Client: The target is a bacterial metallopeptidase family protein: MTRLSFPAFRTLADRLADELPPDLTRNLNGGILAVPKRVKRGGYWILGEYVEDLMGRTVYLYHGSFRELFAGEPREVWEEEIRETLMHELTHHLEALAGVDDLGQAEEEEFGPL

The starting antibody Fv, numbered sequentially along each chain, is: VH: QVQLQESGPGLVKPSETLSLTCTVSGFSVTDYPLHWVRQAPGKGLEWLGVINGGASTLYNTPFTSRLTISVDTSKNQFSLKLSSVTAADTAVYYCARLKSMALDHWGQGTLVTVSS VL: EIVLTQSPDFQSVTPKEKVTITCRASQSISYFLHWYQQKPDQSPKLLIKHASTLMSGIPSRFSGSGSGTDFTLTINSLEAEDAATYYCQQVNNSPLTFGQGTKLEIK

Backbone model:
Amino acid sequence: MTRLSFPAFRTLADRLADELPPDLTRNLNGGILAVPKRVKRGGYWILGEYVEDLMGRTVYLYHGSFRELFAGEPREVWEEEIRETLMHELTHHLEALAGVDDLGQAEEEEFGPL
Amino acid sequence: QVQLQESGPGLVKPSETLSLTCTVSGFSVTDYPLHWVRQAPGKGLEWLGVINGGASTLYNTPFTSRLTISVDTSKNQFSLKLSSVTAADTAVYYCARLKSMALDHWGQGTLVTVSS
Amino acid sequence: EIVLTQSPDFQSVTPKEKVTITCRASQSISYFLHWYQQKPDQSPKLLIKHASTLMSGIPSRFSGSGSGTDFTLTINSLEAEDAATYYCQQVNNSPLTFGQGTKLEIK
């Protein structure tokens, strides 16, 4: 069974984040943070989250949620899913930077529950 | 170059308001959450509060009635006001920038003495 | 409020020896703990973020480890310039809190 440990997941996430075009992370002052916990909402595991709060604008990647969904998958699948999660959450960041509510409807139409 | 610099009076009388300004260069005050931290002589670090680019603030519990943090975007500055000061408020006051959840750049600090 | 308790409060150390400083949180803070160094008459300097990530420009003799409630800062071969006070800080919960500090001196 292929399972990425949290330290390995964190290292992989950091590498994938460093490969992103700088414009995608412009003014992402909280950075991209891998965390070990798992998050479940409405019966679905949440893989990542864009958060804007007093600590800044941050993208979280939830290792525990990845483990619940991808524990048996090869490393290449984990890498692909981290990239997809990053791009999805960074879309929320870019929409927030571009203006108030201009893209709010597109966000709601993009995906249903995981 | 990222720089933060505290300024303000070094001596404040008891019961008056302590007022400090942090001047920021190398980034806009709206780009990062900005914090005030103080250190009484010979003591540890005490977090006072934060302001973010939307001017939302959060203050440490003992200071909620006396502390105001505000921002002036036109001057690229943010400020601290602490009302009704006592000798217990004598400290070095630091401004600092939060990046990736850590205070990565600090001002040099300014000593404020509360004395008659 | 999360209390961070450092140990020891003070330590006098011989150069080249290994130094271990601990920080214990009153409840779990996951990996949301940072280490700062403060030399006399200077502002604090960020050494390590998120328990174990060494900041750019910090010598590799510094390392951090731990998660949850127990965290450790290690200096593997102490240099004279490492004489300073070291603080841990948590950023998991408001209010943000610091440990009481650990002062290192050179024998």

Consultant: All structures and outcomes here are computed predictions, with no binding measurements behind them.

Client: Round 1 is heavy-chain P33→N, in CDR-H1. What happens?

Consultant: It is predicted to be strongly deleterious. The proline rests against target L54, M55 and G56, and with asparagine the antibody has no reliable placement on the target. A rigid, nonpolar ring probably suits this greasy patch better than a polar amide does, and it may also hold the antibody loop in shape. The starting design stays.

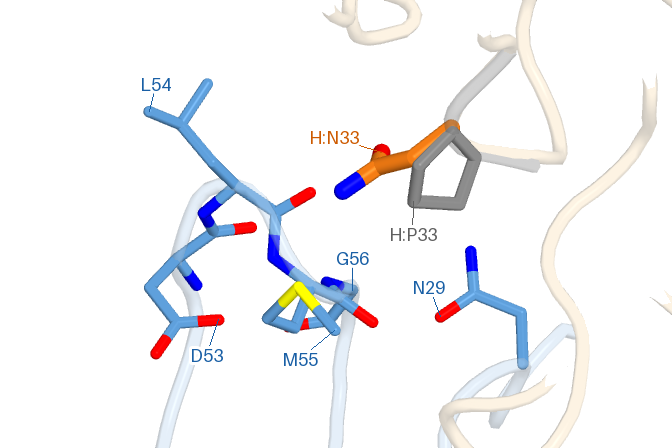
Heavy-chain P33→N is overlaid on the earlier pose, with the old side chain gray, the new one orange and target residues, including L54, M55 and G56, blue. These views use one predicted model apiece and draw its polar contacts as dashes; only those that persist from model to model count as bonds in the text.

Client: Round 2 pairs light-chain N93→P and P95→G, both in CDR-L3. How do they fare?

Consultant: Together they are predicted to strengthen binding. Light-chain N93 has no consistent contact, whereas P93 lies against target M55; position 95 makes no lasting contact either way. Elsewhere on the light chain, F32 gains contact with target L33, while Y31 loses target P36, H50 loses target L33 and T53 loses its hydrogen bond to target R10. Moving the proline may reshape the loop to suit the methionine, though neither mutation can be credited alone. Both are carried forward.

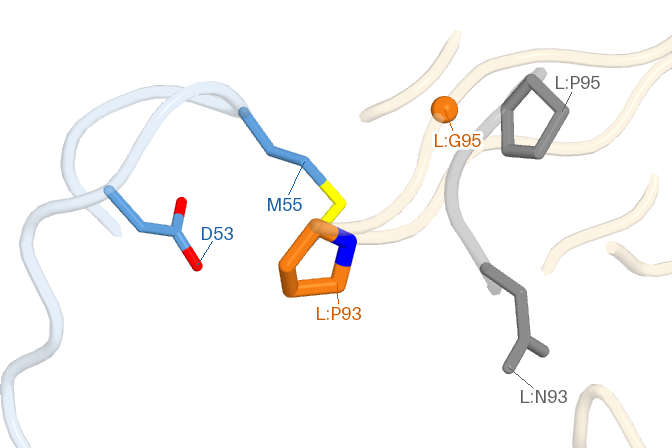
Light-chain N93→P and P95→G appear near target D53 and M55, with the earlier binder overlaid on the new pose.

Client: What about round 3, heavy-chain Y32→R in CDR-H1 with light-chain P93→I?

Consultant: Binding is predicted to weaken greatly. Beforehand, heavy-chain Y32 leans on target N29 and light-chain P93 on target M55; afterwards, the complex is too uncertain to read contacts from. Trading an aromatic ring for a flexible, charged side chain could be responsible, as could freeing the backbone that proline constrains. Neither mutation is kept.

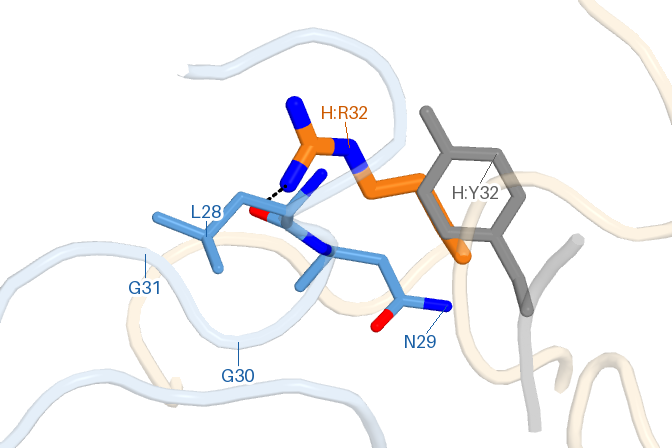
Heavy-chain Y32→R is shown beside target L28, N29, G30 and G31.

Client: Round 4 combines heavy-chain N52→L in CDR-H2 with light-chain Y31→D in CDR-L1. What is the outcome?

Consultant: This pair is predicted to be strongly deleterious, so it is dropped. Heavy-chain position 52 meets target L54 with either side chain. Light-chain Y31 lies against target F6 and R10, and the aspartate keeps the F6 contact while forming a salt bridge with R10. Light-chain F32 also gains target Y60, and light-chain S52 a hydrogen bond to target R10. These gains do not explain the result. Perhaps a small acid cannot replace the broad tyrosine ring, but the leucine may also be at fault.

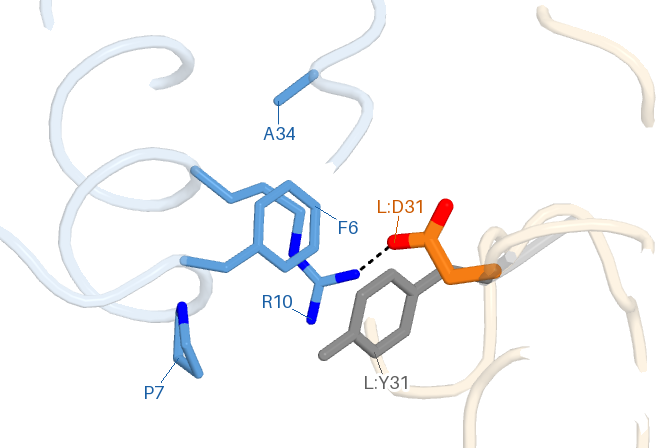
Light-chain Y31→D is shown with target F6, P7, R10 and A34.

Client: And round 5, heavy-chain K99→D in CDR-H3?

Consultant: It is predicted to weaken binding and is not kept. Lysine and aspartate both merely graze target N29, so the contacts offer no explanation. Reversing the charge might disturb the antibody loop itself.

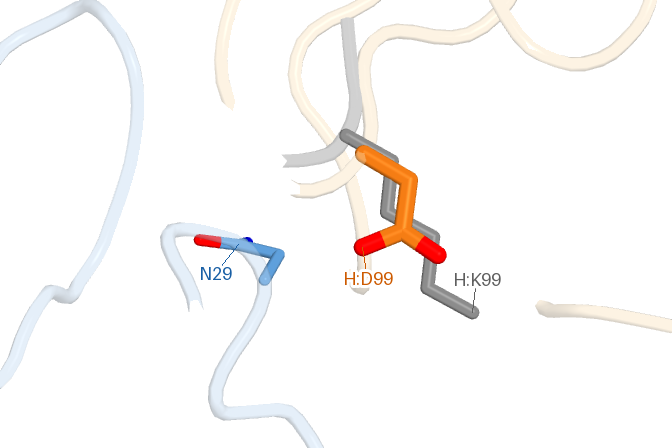
Heavy-chain K99→D is drawn next to target N29.

Client: Round 6 brings heavy-chain L98→D in CDR-H3 and light-chain F32→Y in CDR-L1. What follows?

Consultant: A large loss of binding is predicted. In the best design so far, heavy-chain L98 touches target M55, and light-chain F32 covers target L33 and V35. The variant has no dependable bound arrangement. Both mutations bring polar groups to hydrophobic contacts, where shedding water is costly, especially for a charged aspartate. That is a plausible cause, but their effects cannot be separated, and both are discarded.

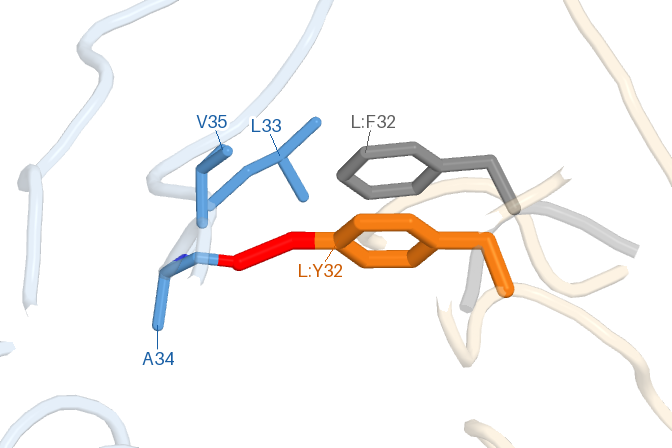
Light-chain F32→Y appears with target L33, A34 and V35.

Client: How does round 7 go, with heavy-chain N52→D and light-chain F32→W?

Consultant: The combination is predicted to be deleterious. Heavy-chain N52 rests on target L54, a contact that aspartate fails to hold. The light-chain tryptophan keeps target L33 but loses target V35, so the larger ring may fit this surface less well than phenylalanine. Either loss could matter, and the round 2 design remains the best design so far.

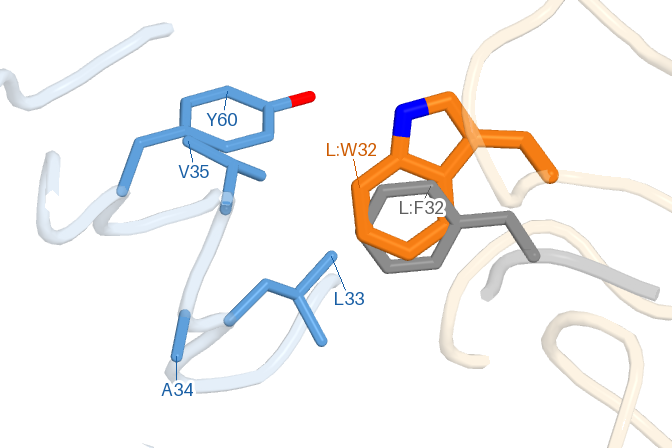
Light-chain F32→W is shown among target L33, A34, V35 and Y60.

Client: Round 8 is light-chain S30→Y, in CDR-L1. What does it do?

Consultant: It is predicted to be beneficial. Serine only brushes target V35 and P36, while tyrosine settles against both. Its ring probably supplies the reach and flat surface needed to cover these nonpolar side chains. Heavy-chain S56 also picks up contact with target L54. This variant becomes the best design so far.

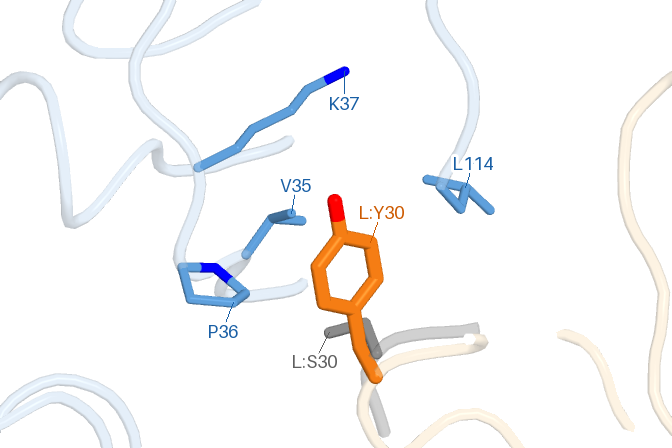
Light-chain S30→Y is drawn with target V35, P36 and K37.

Client: Round 9 joins heavy-chain H35→W in CDR-H1 with light-chain Y31→E. What is the prediction?

Consultant: They are predicted to weaken binding sharply, and neither is retained. Heavy-chain H35 lightly touches target M55, but tryptophan has no stable contact. Light-chain Y31 rests on target F6 and R10 and hydrogen-bonds to the backbone of target A34; glutamate keeps F6 and forms a salt bridge with R10, but loses that backbone bond.

The surroundings shift too. Heavy-chain M101 and light-chain P93 gain target M55, and light-chain Y30 gains target K37, while heavy-chain V50 and S56 lose target M55 and L54, respectively. As in round 4, an acid may be a poor substitute for the tyrosine, although the bulky tryptophan could also be responsible.

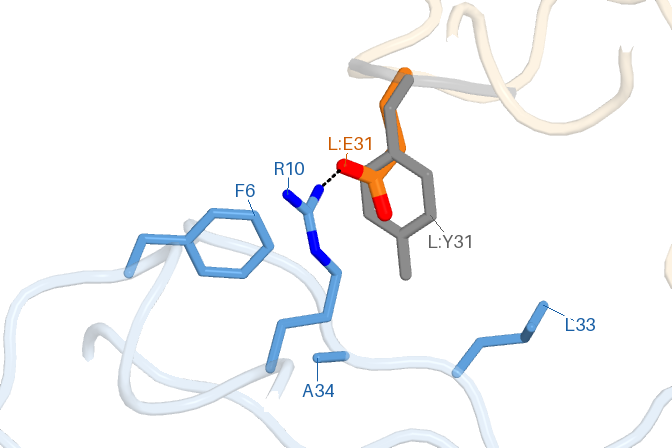
Light-chain Y31→E is shown with target F6, R10, L33 and A34.

Client: What does heavy-chain H35→G do in round 10?

Consultant: This mutation is predicted to be deleterious and is set aside. Glycine gives up the histidine's light touch on target M55, and heavy-chain V50 loses that methionine as well. The histidine may help organize the pocket around it.

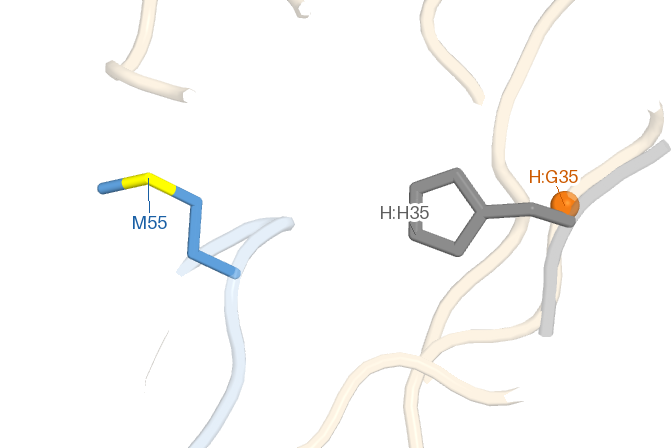
Heavy-chain H35→G appears beside target M55.

Client: And heavy-chain H35→A in round 11?

Consultant: Weaker binding is predicted here too. Alanine makes no lasting target contact, and heavy-chain V50 again loses target M55, even though heavy-chain M101 and light-chain P93 gain it. Tryptophan, glycine and alanine variants all lose the V50 contact, which suggests that histidine's particular size and shape support this pocket. Histidine stays.

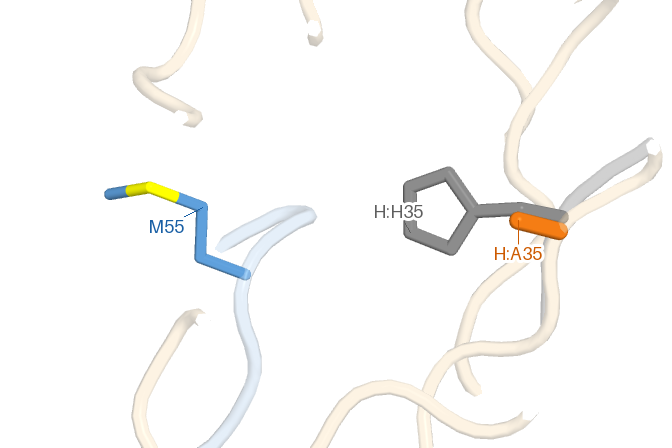
Heavy-chain H35→A appears beside target M55.

Client: Round 12 has heavy-chain M101→K in CDR-H3 and light-chain S52→D in CDR-L2. How does that compare?

Consultant: The pair is predicted to strengthen binding. The heavy-chain lysine preserves methionine's contact with target L33 and also reaches target T58, forming a hydrogen bond there. Lysine can do both because it has a long nonpolar stem and a charged tip. Light-chain S52 has no consistent partner in the preceding design, whereas D52 forms a salt bridge with target R10. Either mutation or both could account for the gain, and both enter the best design so far.

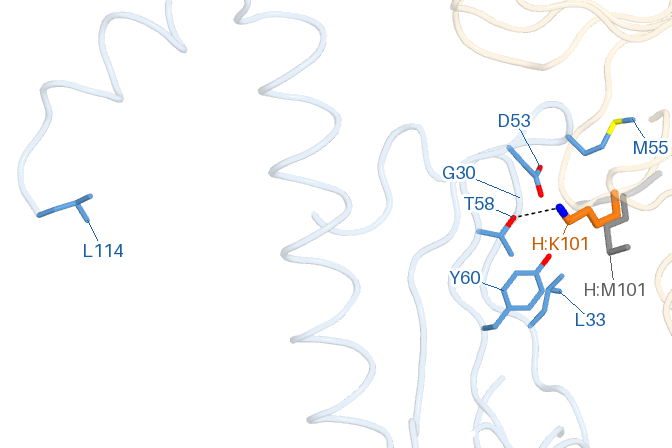
Heavy-chain M101→K is shown among target residues including L33, D53, M55, T58 and Y60.

Client: In round 13, the mutations are heavy-chain S100→Q in CDR-H3 and light-chain N92→D in CDR-L3. What results?

Consultant: They are predicted to be neutral together. Heavy-chain position 100 keeps its hydrogen bond to target N29, which runs from backbone to backbone and so need not depend on the side chain. Glutamine adds contact with target G30, without evident benefit. Light-chain position 92 only skims target M55 in either form. Neither mutation is carried forward.

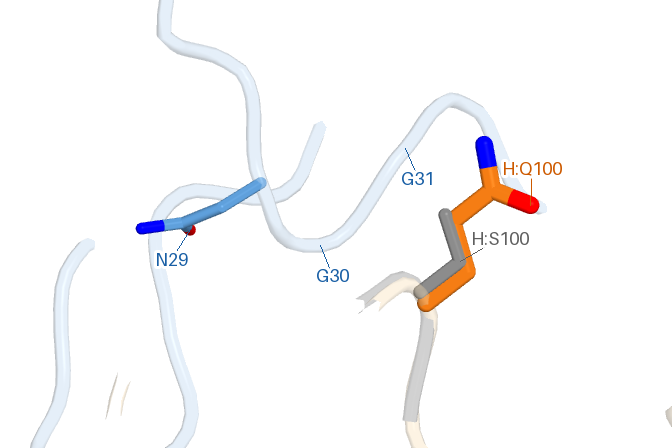
Heavy-chain S100→Q is drawn with target N29, G30 and G31.

Client: What about round 14, heavy-chain L58→K in CDR-H2 with heavy-chain L98→S?

Consultant: This variant is predicted to bind more weakly. The lysine still lies against target L54, as leucine does. Serine, however, hardly reaches target M55, and heavy-chain V50 loses its contact with that residue. Thinner hydrophobic cover around the methionine is a likely cause, though the added charge may contribute. Both leucines stay.

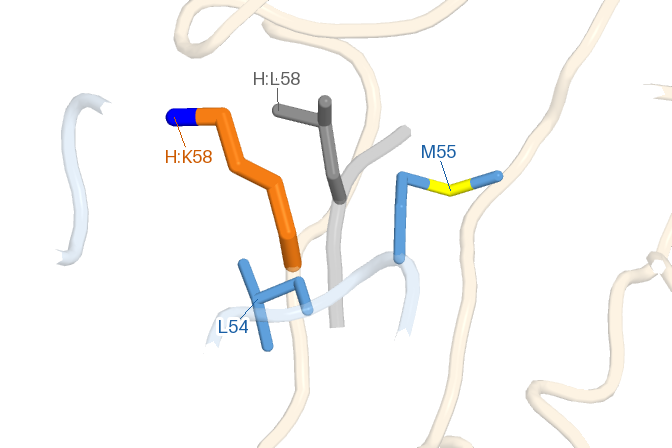
Heavy-chain L58→K is shown near target L54 and M55.

Client: Round 15 is light-chain Y30→E. How does it fare?

Consultant: It is predicted to be deleterious, so tyrosine remains. Glutamate still meets target V35 and P36, so the contact partners alone do not explain the difference. A charged carboxylate is presumably a poorer match for this nonpolar patch than an aromatic ring.

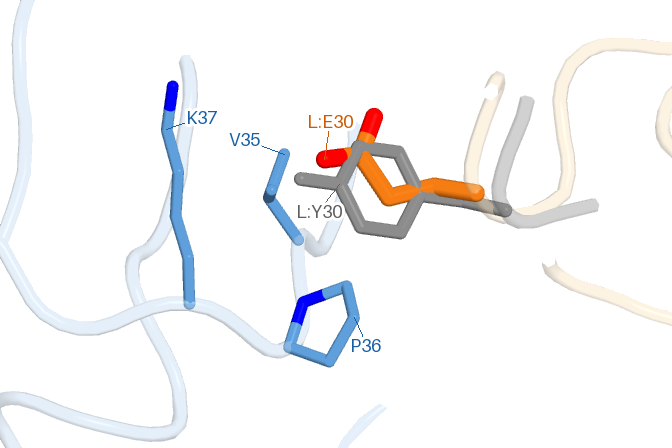
Light-chain Y30→E appears with target V35, P36 and K37.

Client: Round 16 pairs heavy-chain S56→R in CDR-H2 with light-chain T53→K in CDR-L2. What happens?

Consultant: The predicted effect is neutral. Heavy-chain S56 grazes target L54, and arginine makes only glancing contact with target D53 and L54. Light-chain T53 brushes target R10, while lysine forms a salt bridge with target D14 but brings its positive charge close to R10. Attraction and repulsion may cancel. The best design so far is unchanged.

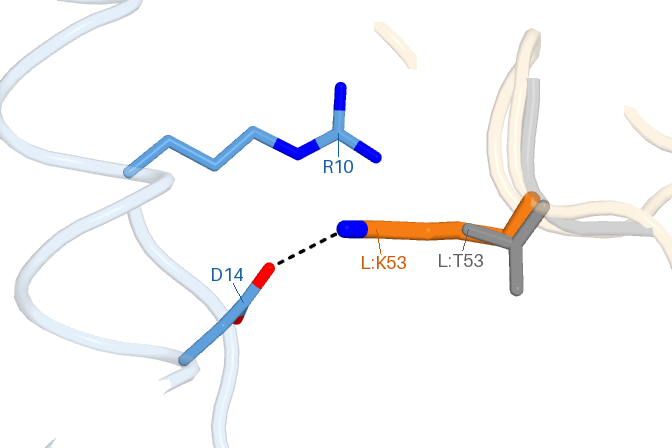
Light-chain T53→K is drawn with target R10 and D14.

Client: And round 17, light-chain Y30→F?

Consultant: Binding is predicted to stay about the same. Phenylalanine covers target V35 and P36 just as tyrosine does. With serine and glutamate both faring worse than tyrosine here, this suggests that the ring matters and the hydroxyl adds little. Tyrosine is retained.

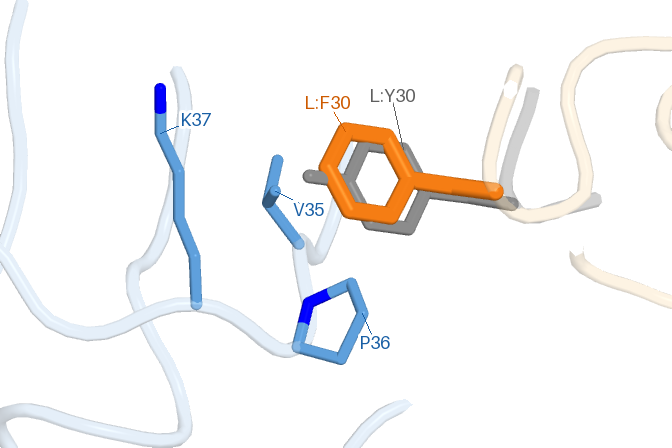
Light-chain Y30→F appears with target V35, P36 and K37.

Client: Which design ranks best overall?

Consultant: The round 12 design does, carrying heavy-chain M101→K and light-chain S30→Y, S52→D, N93→P and P95→G. It is predicted to bind far better than the starting design, and its interface is modelled with confidence.

Its sequence is: VH: QVQLQESGPGLVKPSETLSLTCTVSGFSVTDYPLHWVRQAPGKGLEWLGVINGGASTLYNTPFTSRLTISVDTSKNQFSLKLSSVTAADTAVYYCARLKSKALDHWGQGTLVTVSS VL: EIVLTQSPDFQSVTPKEKVTITCRASQSIYYFLHWYQQKPDQSPKLLIKHADTLMSGIPSRFSGSGSGTDFTLTINSLEAEDAATYYCQQVNPSGLTFGQGTKLEIK

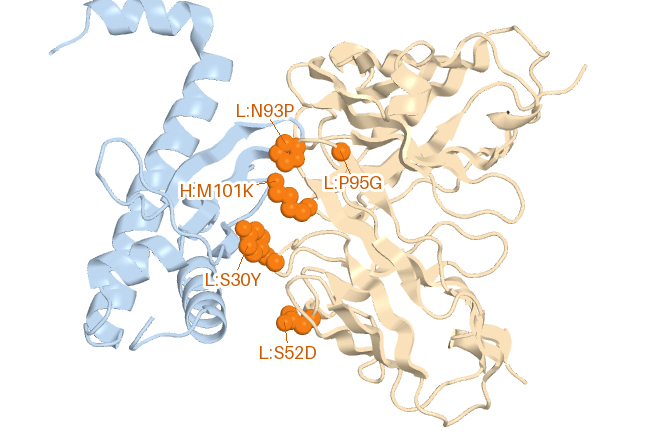
The whole final complex shows the target in pale blue and the binder in pale orange, with side chains that differ from the start as orange spheres.

Client: So what does this target want from a binder?

Consultant: The predictions favor a snug, largely nonpolar pocket for target M55, built from heavy-chain P33, H35, V50 and L98 and light-chain V91, with heavy-chain N52 and L58 against target L54. They also favor aromatic rings along target L33 to P36: tyrosine or phenylalanine at light-chain 30, phenylalanine at light-chain 32, and tyrosine at light-chain 31, which bonds to the target A34 backbone and covers target F6 and R10.

Polar contacts complete the interface. Heavy-chain D31 and S100 hold target N29 through backbone hydrogen bonds, with heavy-chain Y32 alongside. Lysine at heavy-chain 101, reaching target T58, and aspartate at light-chain 52, facing target R10, are favored as a pair.

The predictions argue against shrinking heavy-chain H35, replacing heavy-chain P33 with asparagine, or placing an acid at heavy-chain 99 or light-chain 30. Less certainly, because the evidence comes from paired mutations, they disfavor polar residues at heavy-chain 98 and acids at light-chain 31. A salt bridge to target R10 appears most useful when it leaves the aromatic and hydrophobic contacts in place.